Mutating an antibody Fv against the toxin HicA

The target is the toxin HicA from Alphaproteobacteria: MVKPAKLYQQLLASRAGVISFRDFVRLLEAFGFVHDRTIGSHRQYVHPKVPRSLPVQPTGKDAKRYQVRELLDIVEAYGLHIEK

The starting antibody Fv, numbered sequentially along each chain, is: VH: QVQLQESGPGLVKPSQTLSLTCSFSGFSLSDDSLAVGWIRQPSGKGLEWLAHIDSDDIKNYNPSLKSRLTISKDTSKNQVSLKITSVTAADTAVYFCARTSIRLQAIDSWGQGTLVTVSS VL: DIQMTQSTSSLSASVGDRVTITCRASQSIRNYINWYQQKPGKAVKLLIYWNTELHSGVPSRFSGSGSGTDYTLTISSLQQEDFATYFCQQVYSDPPTFGQGTKLEIK

This is the structural model for those sequences.
């Protein structure tokens, strides 16, 4: 399994890149997000520094592209770091 | 501009199936950040969310009505359809097609609504 | 289901007034609330999402506030075009539920 820090660098290199749903959740957790609740088909992930939940849809094989972009934007906007 | 237009039967008899179609323009359900669905409003009453469907054909239904609802889409025609089985007078309402921005968790565009009356 | 209560069903005010419309949730919804405006025969319009975020094209006289179970929509200086019915909606848990509406009438 690719370590979260490497996953993050790979996504920064290609924002159009595809990432598996499992790897996307691993990356979320590495940044300190936790699953808070589920609304319909969307898990809501929360982080202490982020005022709004991040909706994450467990679908198929790959994470939705807009959700990957939202994570990358949130990481930059709120200065998030991988926490191991 | 984003537009949504409801089409429905106007009048439906009790016990029959109510079918509604939403035709929309200015966006596509190939956009994975959007969902299209249905909300209804009985006369003089509040709004009730019914269902929506997204680009991956993921369907979410109001649990209180789920056994009677079927939502479907035709992405190439920019259409979403709703069926409600076994209708009664309680299903008389204005039915709205609605676009949800999944990112905002909000309905950011609505149709004007279509009245459906359930009557003998 | 989370119940959303708008205790005032009808409210009268004059152009220029500051108007507040309240909405109470049956449990904490942690600011996951939207506000909508409905006029007869017109498409419903999104005003506010995430409690305080003004939707694109909505006049700045509209604002949202509150926390926990108690939320308000404020119109800072009422205009002729603002008389309508206003609904809150929680999006904290399924199903998303609406308040029953507050009809704002102009004196």
């Amino acid at each position: 399994m690719v370590k979260p820090a490497k996953l993050y660098q790979q996504l920064l290199a290609s924002r159009a890149g595809v990432i598996s749903f499992r790897d996307f959740v691993r990356l979320l957790e590495a940044f300190g997000f936790v699953h808070d609740r589920t609304i319909g088909s969307h898990r809501q992930y929360v982080h202490p520094k982020v005022p709004r939940s991040l909706p994450v849809q467990p679908t198929g094989k790959d994470a939705k592209r807009y959700q990957v972009r939202e994570l990358l934007d949130i990481v930059e906007a709120y200065g998030l770091h991988i926490e191991k | 501009q984003v537009q949504l237009q409801e089409s429905g039967p106007g009048l439906v008899k009790p016990s029959q199936t109510l079918s509604l179609t939403c035709s929309f323009s200015g966006f596509s359900l190939s956009d994975d950040s959007l969902a299209v669905g249905w909300i209804r409003q009985p006369s003089g009453k509040g709004l009730e969310w019914l269902a929506h469907i997204d680009s991956d054909d993921i369907k979410n239904y109001n649990p209180s009505l789920k056994s009677r609802l079927t939502i479907s889409k035709d992405t190439s025609k920019n259409q979403v359809s709703l069926k409600i089985t076994s209708v009664t007078a309680a299903d008389t309402a204005v039915y709205f097609c609605a676009r949800t921005s999944i990112r905002l968790q909000a309905i950011d565009s609505w149709g004007q609504g279509t009245l459906v009356t359930v009557s003998s | 289901d989370i119940q959303m209560t708008q205790s005032t069903s009808s409210l009268s005010a004059s152009v220029g007034d500051r108007v507040t419309i309240t909405c109470r949730a049956s449990q904490s919804i942690r600011n996951y609330i939207n506000w909508y405006q409905q006029k007869p025969g017109k498409a419903v319009k999104l005003l506010i999402y995430w409690n305080t975020e003004l939707h694109s094209g909505v006049p700045s006289r509209f604002s949202g506030s509150g926390s926990g179970t108690d939320y308000t929509l404020t119109i800072s200086s009422l205009q002729q075009e603002d008389f309508a019915t206003y609904f809150c909606q929680q999006v904290y848990s399924d199903p998303p539920t609406f308040g029953q509406g507050t009809k704002l009438e102009i004196k």

All structures and effects on binding described here are computed predictions, not measurements.

The first mutant changes heavy-chain Ser55 to Ile, at a CDR-H2 position that only grazes target Lys64. Predicted affinity stays about level, and the starting design remains the baseline. The isoleucine finds no lasting contact, so its extra hydrophobic surface probably goes unused.

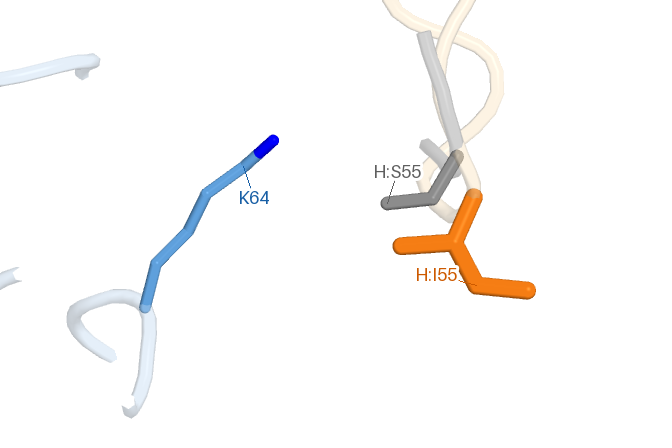
Heavy-chain Ser55 to Ile beside target Lys64, with the old side chain gray, the new one orange and the target blue. In every panel, a dashed line is a polar contact in that particular model; a bond that most other predictions lack is treated as absent in the text.

The next mutant combines heavy-chain Ser33 to Asp and Asp54 to Tyr with light-chain Tyr92 to Gly and Asp94 to Glu. In that order, the old residues contact target Tyr66, Gln57 and Lys64, Arg37, and Ile39 and Gly40. The set is predicted to diminish binding greatly and is dropped. No reliable pose emerges, so the loss cannot be traced to one contact.

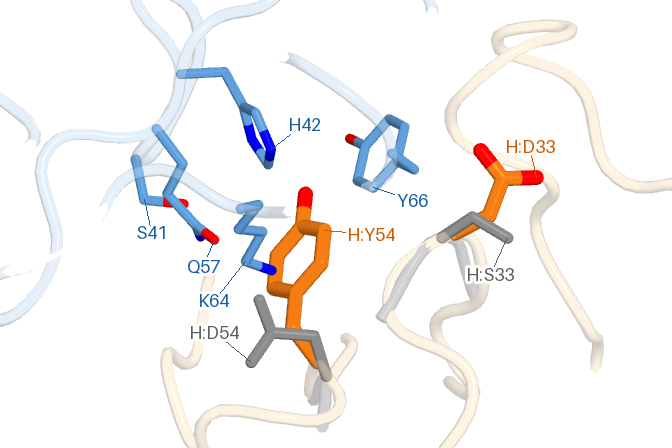
Heavy-chain Asp54 to Tyr and Ser33 to Asp, overlaid on the baseline pose near target Gln57, Lys64 and Tyr66.

Heavy-chain Asp54 to Tyr now comes with heavy-chain Asn60 to Trp and light-chain Arg30 to Lys and Tyr92 to Leu. The aspartate and arginine form salt bridges with target Lys64 and Asp36, while the asparagine and tyrosine rest on target Gly40 and Arg37. Predicted affinity falls, and the baseline stands. The pose is uncertain, though two new aromatic rings might crowd CDR-H2.

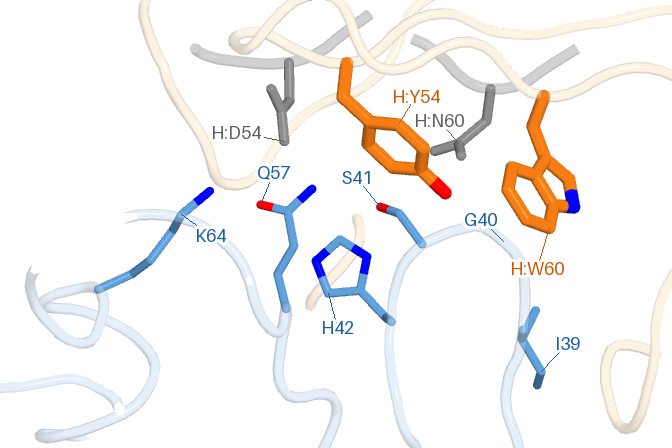
Heavy-chain Asp54 to Tyr and Asn60 to Trp, with target Gly40, Gln57 and Lys64.

Another mutant carries heavy-chain Asp54 to Ser, Ser55 to Tyr and Asp56 to Asn, plus light-chain Glu53 to Val. The aspartates flanking the serine both pair with target Lys64, and the glutamate pairs with target Arg52. The modelled interaction gets much weaker, so none is kept. The antibody cannot be placed reliably, but removing acids that face basic residues is a plausible cause.

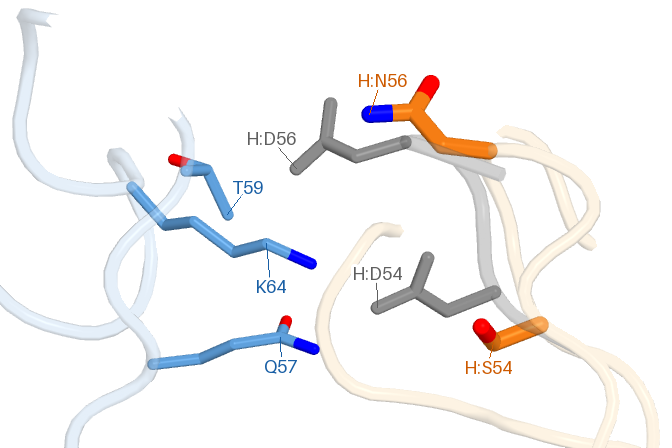
Heavy-chain Asp56 to Asn and Asp54 to Ser, with target Gln57, Thr59 and Lys64.

Light-chain Trp50 to Asp replaces a CDR-L2 ring that lies against target Arg52. This is expected to reduce affinity, and the tryptophan stays. Although there is no dependable pose, the result suggests that a complementary charge cannot replace a broad aromatic surface here.

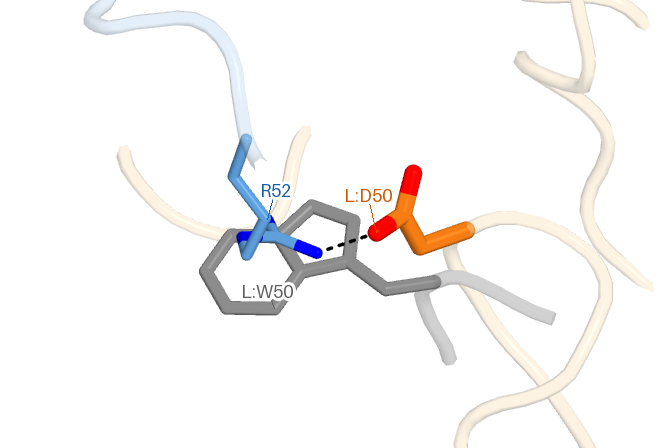
Light-chain Trp50 to Asp beside target Arg52.

In CDR-H1, heavy-chain Asp32 to Glu lengthens a residue that sits against target Lys64 and Tyr66 and hydrogen-bonds to the backbone of target Arg65. The mutation is predicted to boost binding, and this mutant becomes the baseline. Glutamate retains those contacts and adds a hydrogen bond from its own backbone to target Lys64. The extra methylene may let the loop settle more comfortably while keeping its charge.

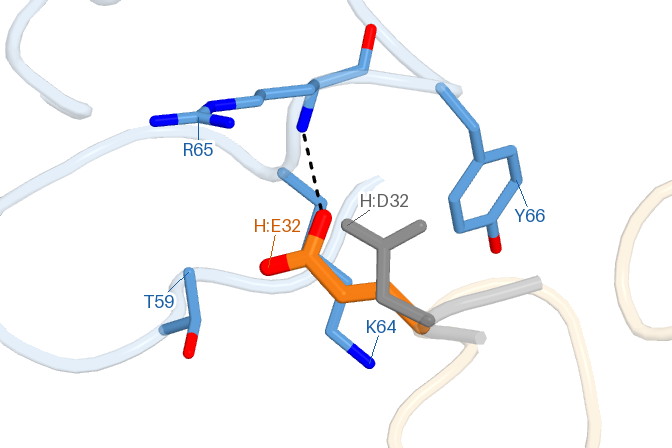
Heavy-chain Asp32 to Glu, with target Lys64, Arg65 and Tyr66.

Heavy-chain Asp56 to Leu, Asn60 to Gln and Ile102 to Asn are tried with light-chain Arg30 to Tyr. The aspartate engages target Thr59 and Lys64, the asparagine skims target Gly40 and Ser41, the isoleucine meets target His42 and Tyr66, and the arginine pairs with target Asp36. Predicted affinity falls steeply, leaving the baseline unchanged. Lost charge pairs and hydrophobic packing could both contribute, but no trustworthy pose confirms this.

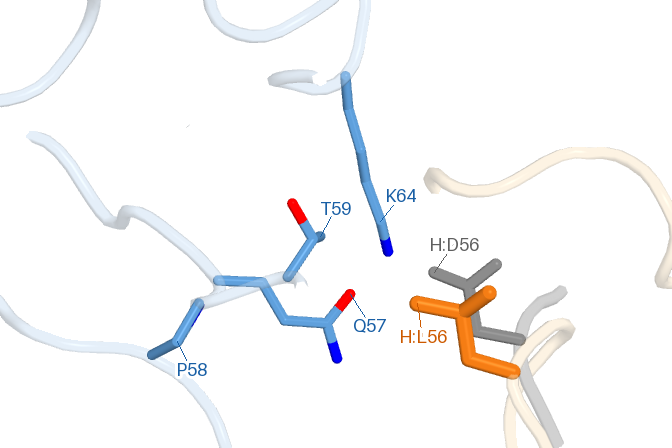
Heavy-chain Asp56 to Leu, with target Gln57, Pro58, Thr59 and Lys64.

Light-chain Glu53 to Gln neutralizes a residue that now only brushes target Arg52. It is predicted to be harmless, but brings no clear gain and is not adopted. The glutamine has no persistent contact, and heavy-chain Ile102 loses its packing against target Tyr66. The charge at this light-chain position appears dispensable.

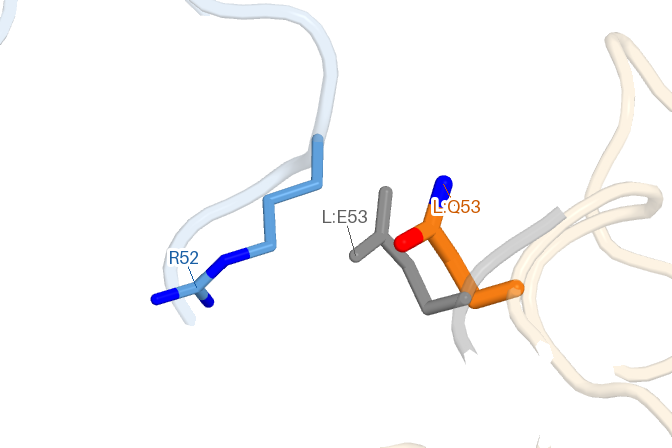
Light-chain Glu53 to Gln beside target Arg52.

The next set is heavy-chain Asn60 to Phe and Arg103 to Leu with light-chain Tyr32 to Gln and Pro95 to Ser. The asparagine skims target Gly40 and Ser41, and the arginine, in CDR-H3, leans on target Glu70. The tyrosine lies against target Arg37 and hydrogen-bonds to target Ser53, while the proline has no regular partner. Together the mutations are expected to enhance affinity, and all enter the baseline.

The phenylalanine now covers target Gly40, and the leucine reaches target Pro55, Tyr66 and Glu70. The glutamine makes only glancing contacts and the serine no steady ones. Heavy-chain Glu32 loses its hydrogen bonds, and heavy-chain Asp54 its salt bridge. Added nonpolar packing may outweigh these losses, although no single mutation can take the credit.

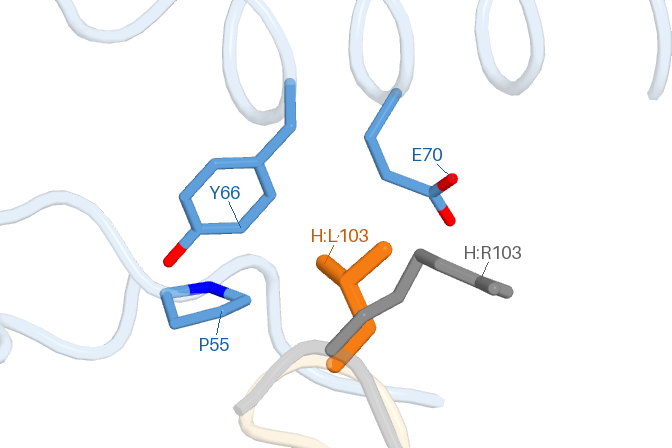
Heavy-chain Arg103 to Leu, with target Pro55, Tyr66 and Glu70.

Heavy-chain Ser33 to Thr, Phe60 to His and Leu103 to Pro are combined with light-chain Gln32 to Tyr. The serine and leucine share target Tyr66, the phenylalanine covers target Gly40, and the glutamine grazes target Arg37 and Ile39. This mutant is predicted to be very harmful to binding and is set aside. Proline could distort CDR-H3, but without a credible pose the cause stays open.

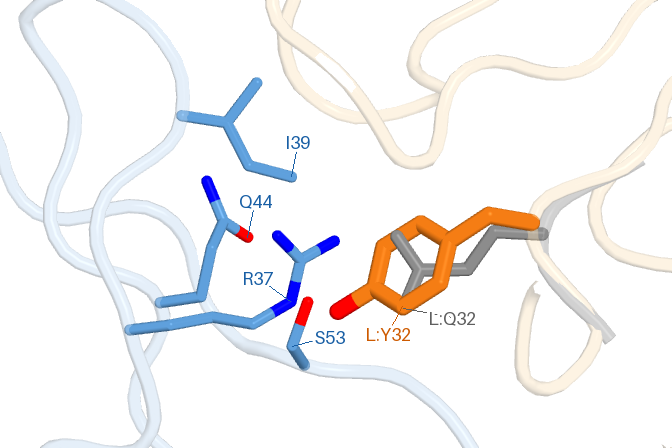
Light-chain Gln32 to Tyr, overlaid on the baseline pose near target Arg37, Ile39, Gln44 and Ser53.

Heavy-chain Leu104 to Ile accompanies light-chain Tyr49 to Phe, Trp50 to Ala and Asp94 to Ala. The leucine and the framework tyrosine brush target Arg52, the tryptophan presses on target Arg52 and Ser53, and the aspartate skims target Ile39 and Gly40. The modelled interaction weakens sharply, and the baseline holds. The pose is unresolved, though losing the large ring is a reasonable suspect given the earlier aspartate substitution there.

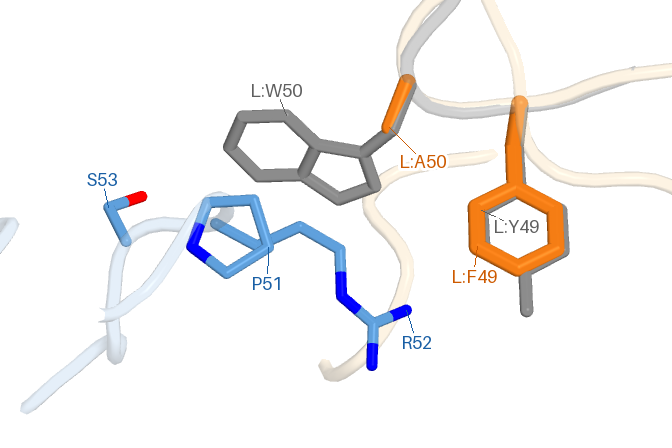
Light-chain Trp50 to Ala and Tyr49 to Phe, overlaid on the baseline pose near target Pro51, Arg52 and Ser53.

Heavy-chain Ser33 to Thr, on its own, adds a methyl group to a residue lying against target Tyr66. Predicted affinity plunges, so serine is retained. No convincing pose is found, but the site may be too tight for a branched side chain. This mutation could by itself account for the loss in the earlier set that contained it.

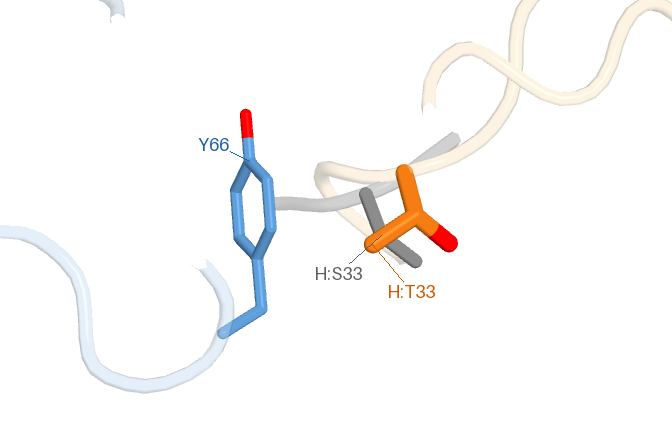
Heavy-chain Ser33 to Thr beside target Tyr66.

Next come heavy-chain Glu32 to Met, Ser33 to Phe and Leu103 to Arg, with light-chain Trp50 to Leu. All three old heavy-chain residues touch target Tyr66, and the tryptophan rests on target Arg52 and Ser53. The combination is expected to reduce affinity severely and is discarded. Its placement is unreliable, but it alters both the serine and the tryptophan that single mutations have flagged as sensitive.

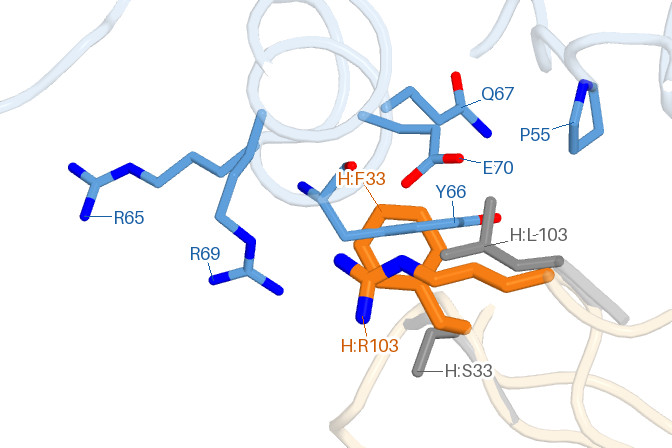
Heavy-chain Leu103 to Arg and Ser33 to Phe, overlaid on the baseline pose near target Pro55, Tyr66 and Glu70.

Heavy-chain Leu103 to Arg is then grouped with light-chain Gln32 to Tyr, Glu53 to Gln and Val91 to Arg. The leucine contacts target Pro55, Tyr66 and Glu70. The old glutamine and valine both graze target Ile39, and the glutamate has no stable partner. Predicted affinity rises, making this mutant the baseline.

Heavy-chain Arg103 lies along target Tyr66, forms a salt bridge with target Glu70 and hydrogen-bonds through its backbone to target Arg52, despite their like charges. Light-chain Tyr32 hydrogen-bonds to target Asp36 and nestles against target Arg37, Ile39 and Gln44. Light-chain Gln53 meets target Pro51, whereas light-chain Arg91 hardly reaches target Ile39. Elsewhere, heavy-chain Gln105 gains contact with target Gln44, light-chain Trp50 with target Val46, and light-chain Tyr92 adds a hydrogen bond to target Arg37. Two of the mutations restore starting residues, now with different contacts, which suggests that the interface has shifted as a whole.

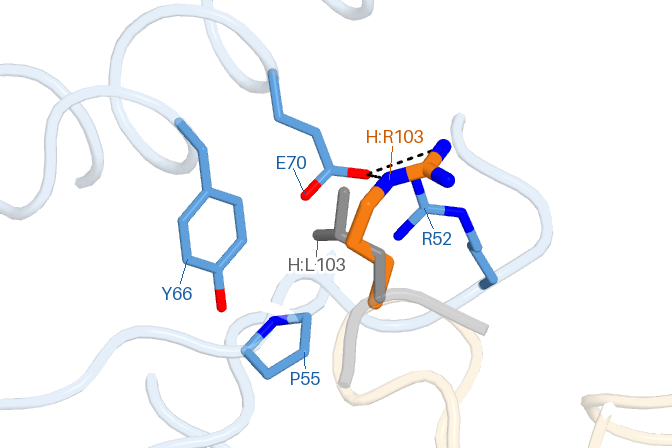
Heavy-chain Leu103 to Arg, with target Arg52, Pro55, Tyr66 and Glu70.

Another mutant joins heavy-chain Ile58 to Met and Arg103 to Lys with light-chain Arg30 to Ser and Arg91 to Gly. Heavy-chain Arg103 and light-chain Arg30 pair with target Glu70 and Asp36, while the other two touch the target only lightly. The changes are predicted to diminish binding and are not kept. The methionine packs against target Ser41 and the lysine still lies on target Tyr66 and Glu70, but both salt bridges disappear, which may explain the decline.

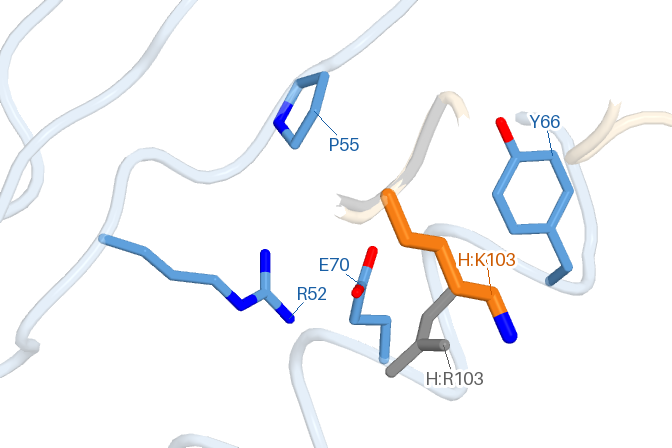
Heavy-chain Arg103 to Lys, with target Arg52, Pro55, Tyr66 and Glu70.

Heavy-chain Ile102 to Ser comes with light-chain Trp50 to Glu, Tyr92 to Gln and Asp94 to Phe. The isoleucine touches target His42, and the tryptophan spans target Val46 and Pro51 through Ser53. The tyrosine and aspartate hydrogen-bond to target Arg37 and Gly40, respectively. The modelled interaction becomes far weaker, and the baseline is retained. Every new residue still touches the target, and the glutamate hydrogen-bonds to target Ser53. That probably cannot offset the lost aromatic surface and the missing bonds to target Arg37 and Gly40.

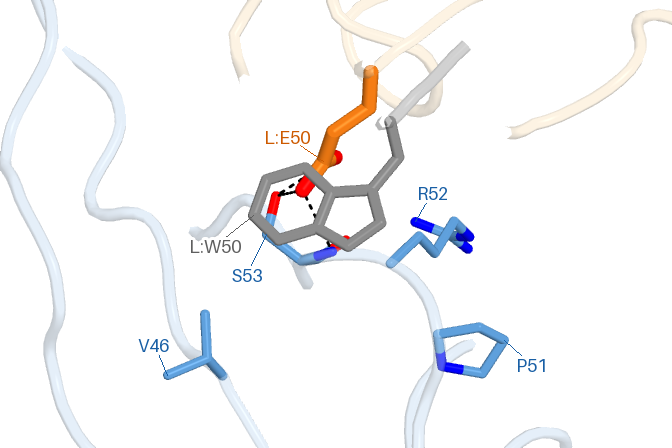
Light-chain Trp50 to Glu, with target Val46, Pro51, Arg52 and Ser53.

Heavy-chain Asp56 to His changes a residue that forms a salt bridge with target Lys64. Predicted affinity falls, so aspartate stays. Histidine still hydrogen-bonds to the lysine, which implies that the negative charge itself matters here.

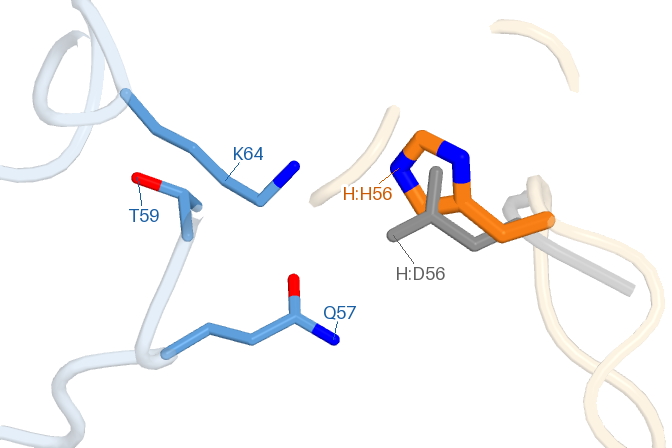
Heavy-chain Asp56 to His, with target Gln57, Thr59 and Lys64.

The best design overall carries heavy-chain Asp32 to Glu and Asn60 to Phe, with light-chain Glu53 to Gln, Val91 to Arg and Pro95 to Ser. It is predicted to bind far more strongly than the starting design, and its interface is modelled with confidence.

Its sequence is: VH: QVQLQESGPGLVKPSQTLSLTCSFSGFSLSDESLAVGWIRQPSGKGLEWLAHIDSDDIKFYNPSLKSRLTISKDTSKNQVSLKITSVTAADTAVYFCARTSIRLQAIDSWGQGTLVTVSS VL: DIQMTQSTSSLSASVGDRVTITCRASQSIRNYINWYQQKPGKAVKLLIYWNTQLHSGVPSRFSGSGSGTDYTLTISSLQQEDFATYFCQQRYSDSPTFGQGTKLEIK

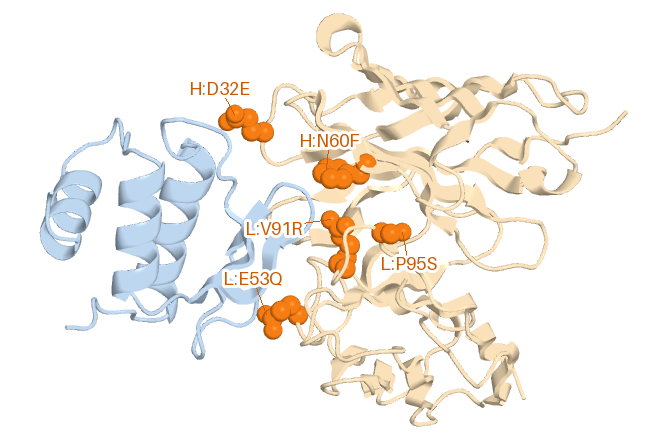
The whole final complex, with the target pale blue, the binder pale orange and side chains that differ from the start as orange spheres.

Against HicA, the predictions favor well-placed charge pairs supported by aromatic packing. Target Lys64 is best met by acids, heavy-chain Glu32 and Asp56, while target Glu70 and Asp36 pair with heavy-chain Arg103 and light-chain Arg30. Leucine also works at heavy-chain position 103 in one combination, so packing near target Tyr66 probably counts alongside charge. Light-chain Trp50 supplies a broad ring beside target Arg52, light-chain Tyr32 and Tyr92 offer rings and hydrogen bonds around target Arg37, and heavy-chain Ser33 provides a small side chain against target Tyr66. Heavy-chain Phe60 and Ile102 and light-chain Asp94 engage target Gly40 and His42, though these were only tested in groups.

The clearest things to avoid, each supported by a single mutation, are added bulk at heavy-chain Ser33, loss of the charge at heavy-chain Asp56, and a small acid in place of light-chain Trp50. By contrast, the single mutations at heavy-chain position 55 and light-chain position 53 leave predicted binding about the same.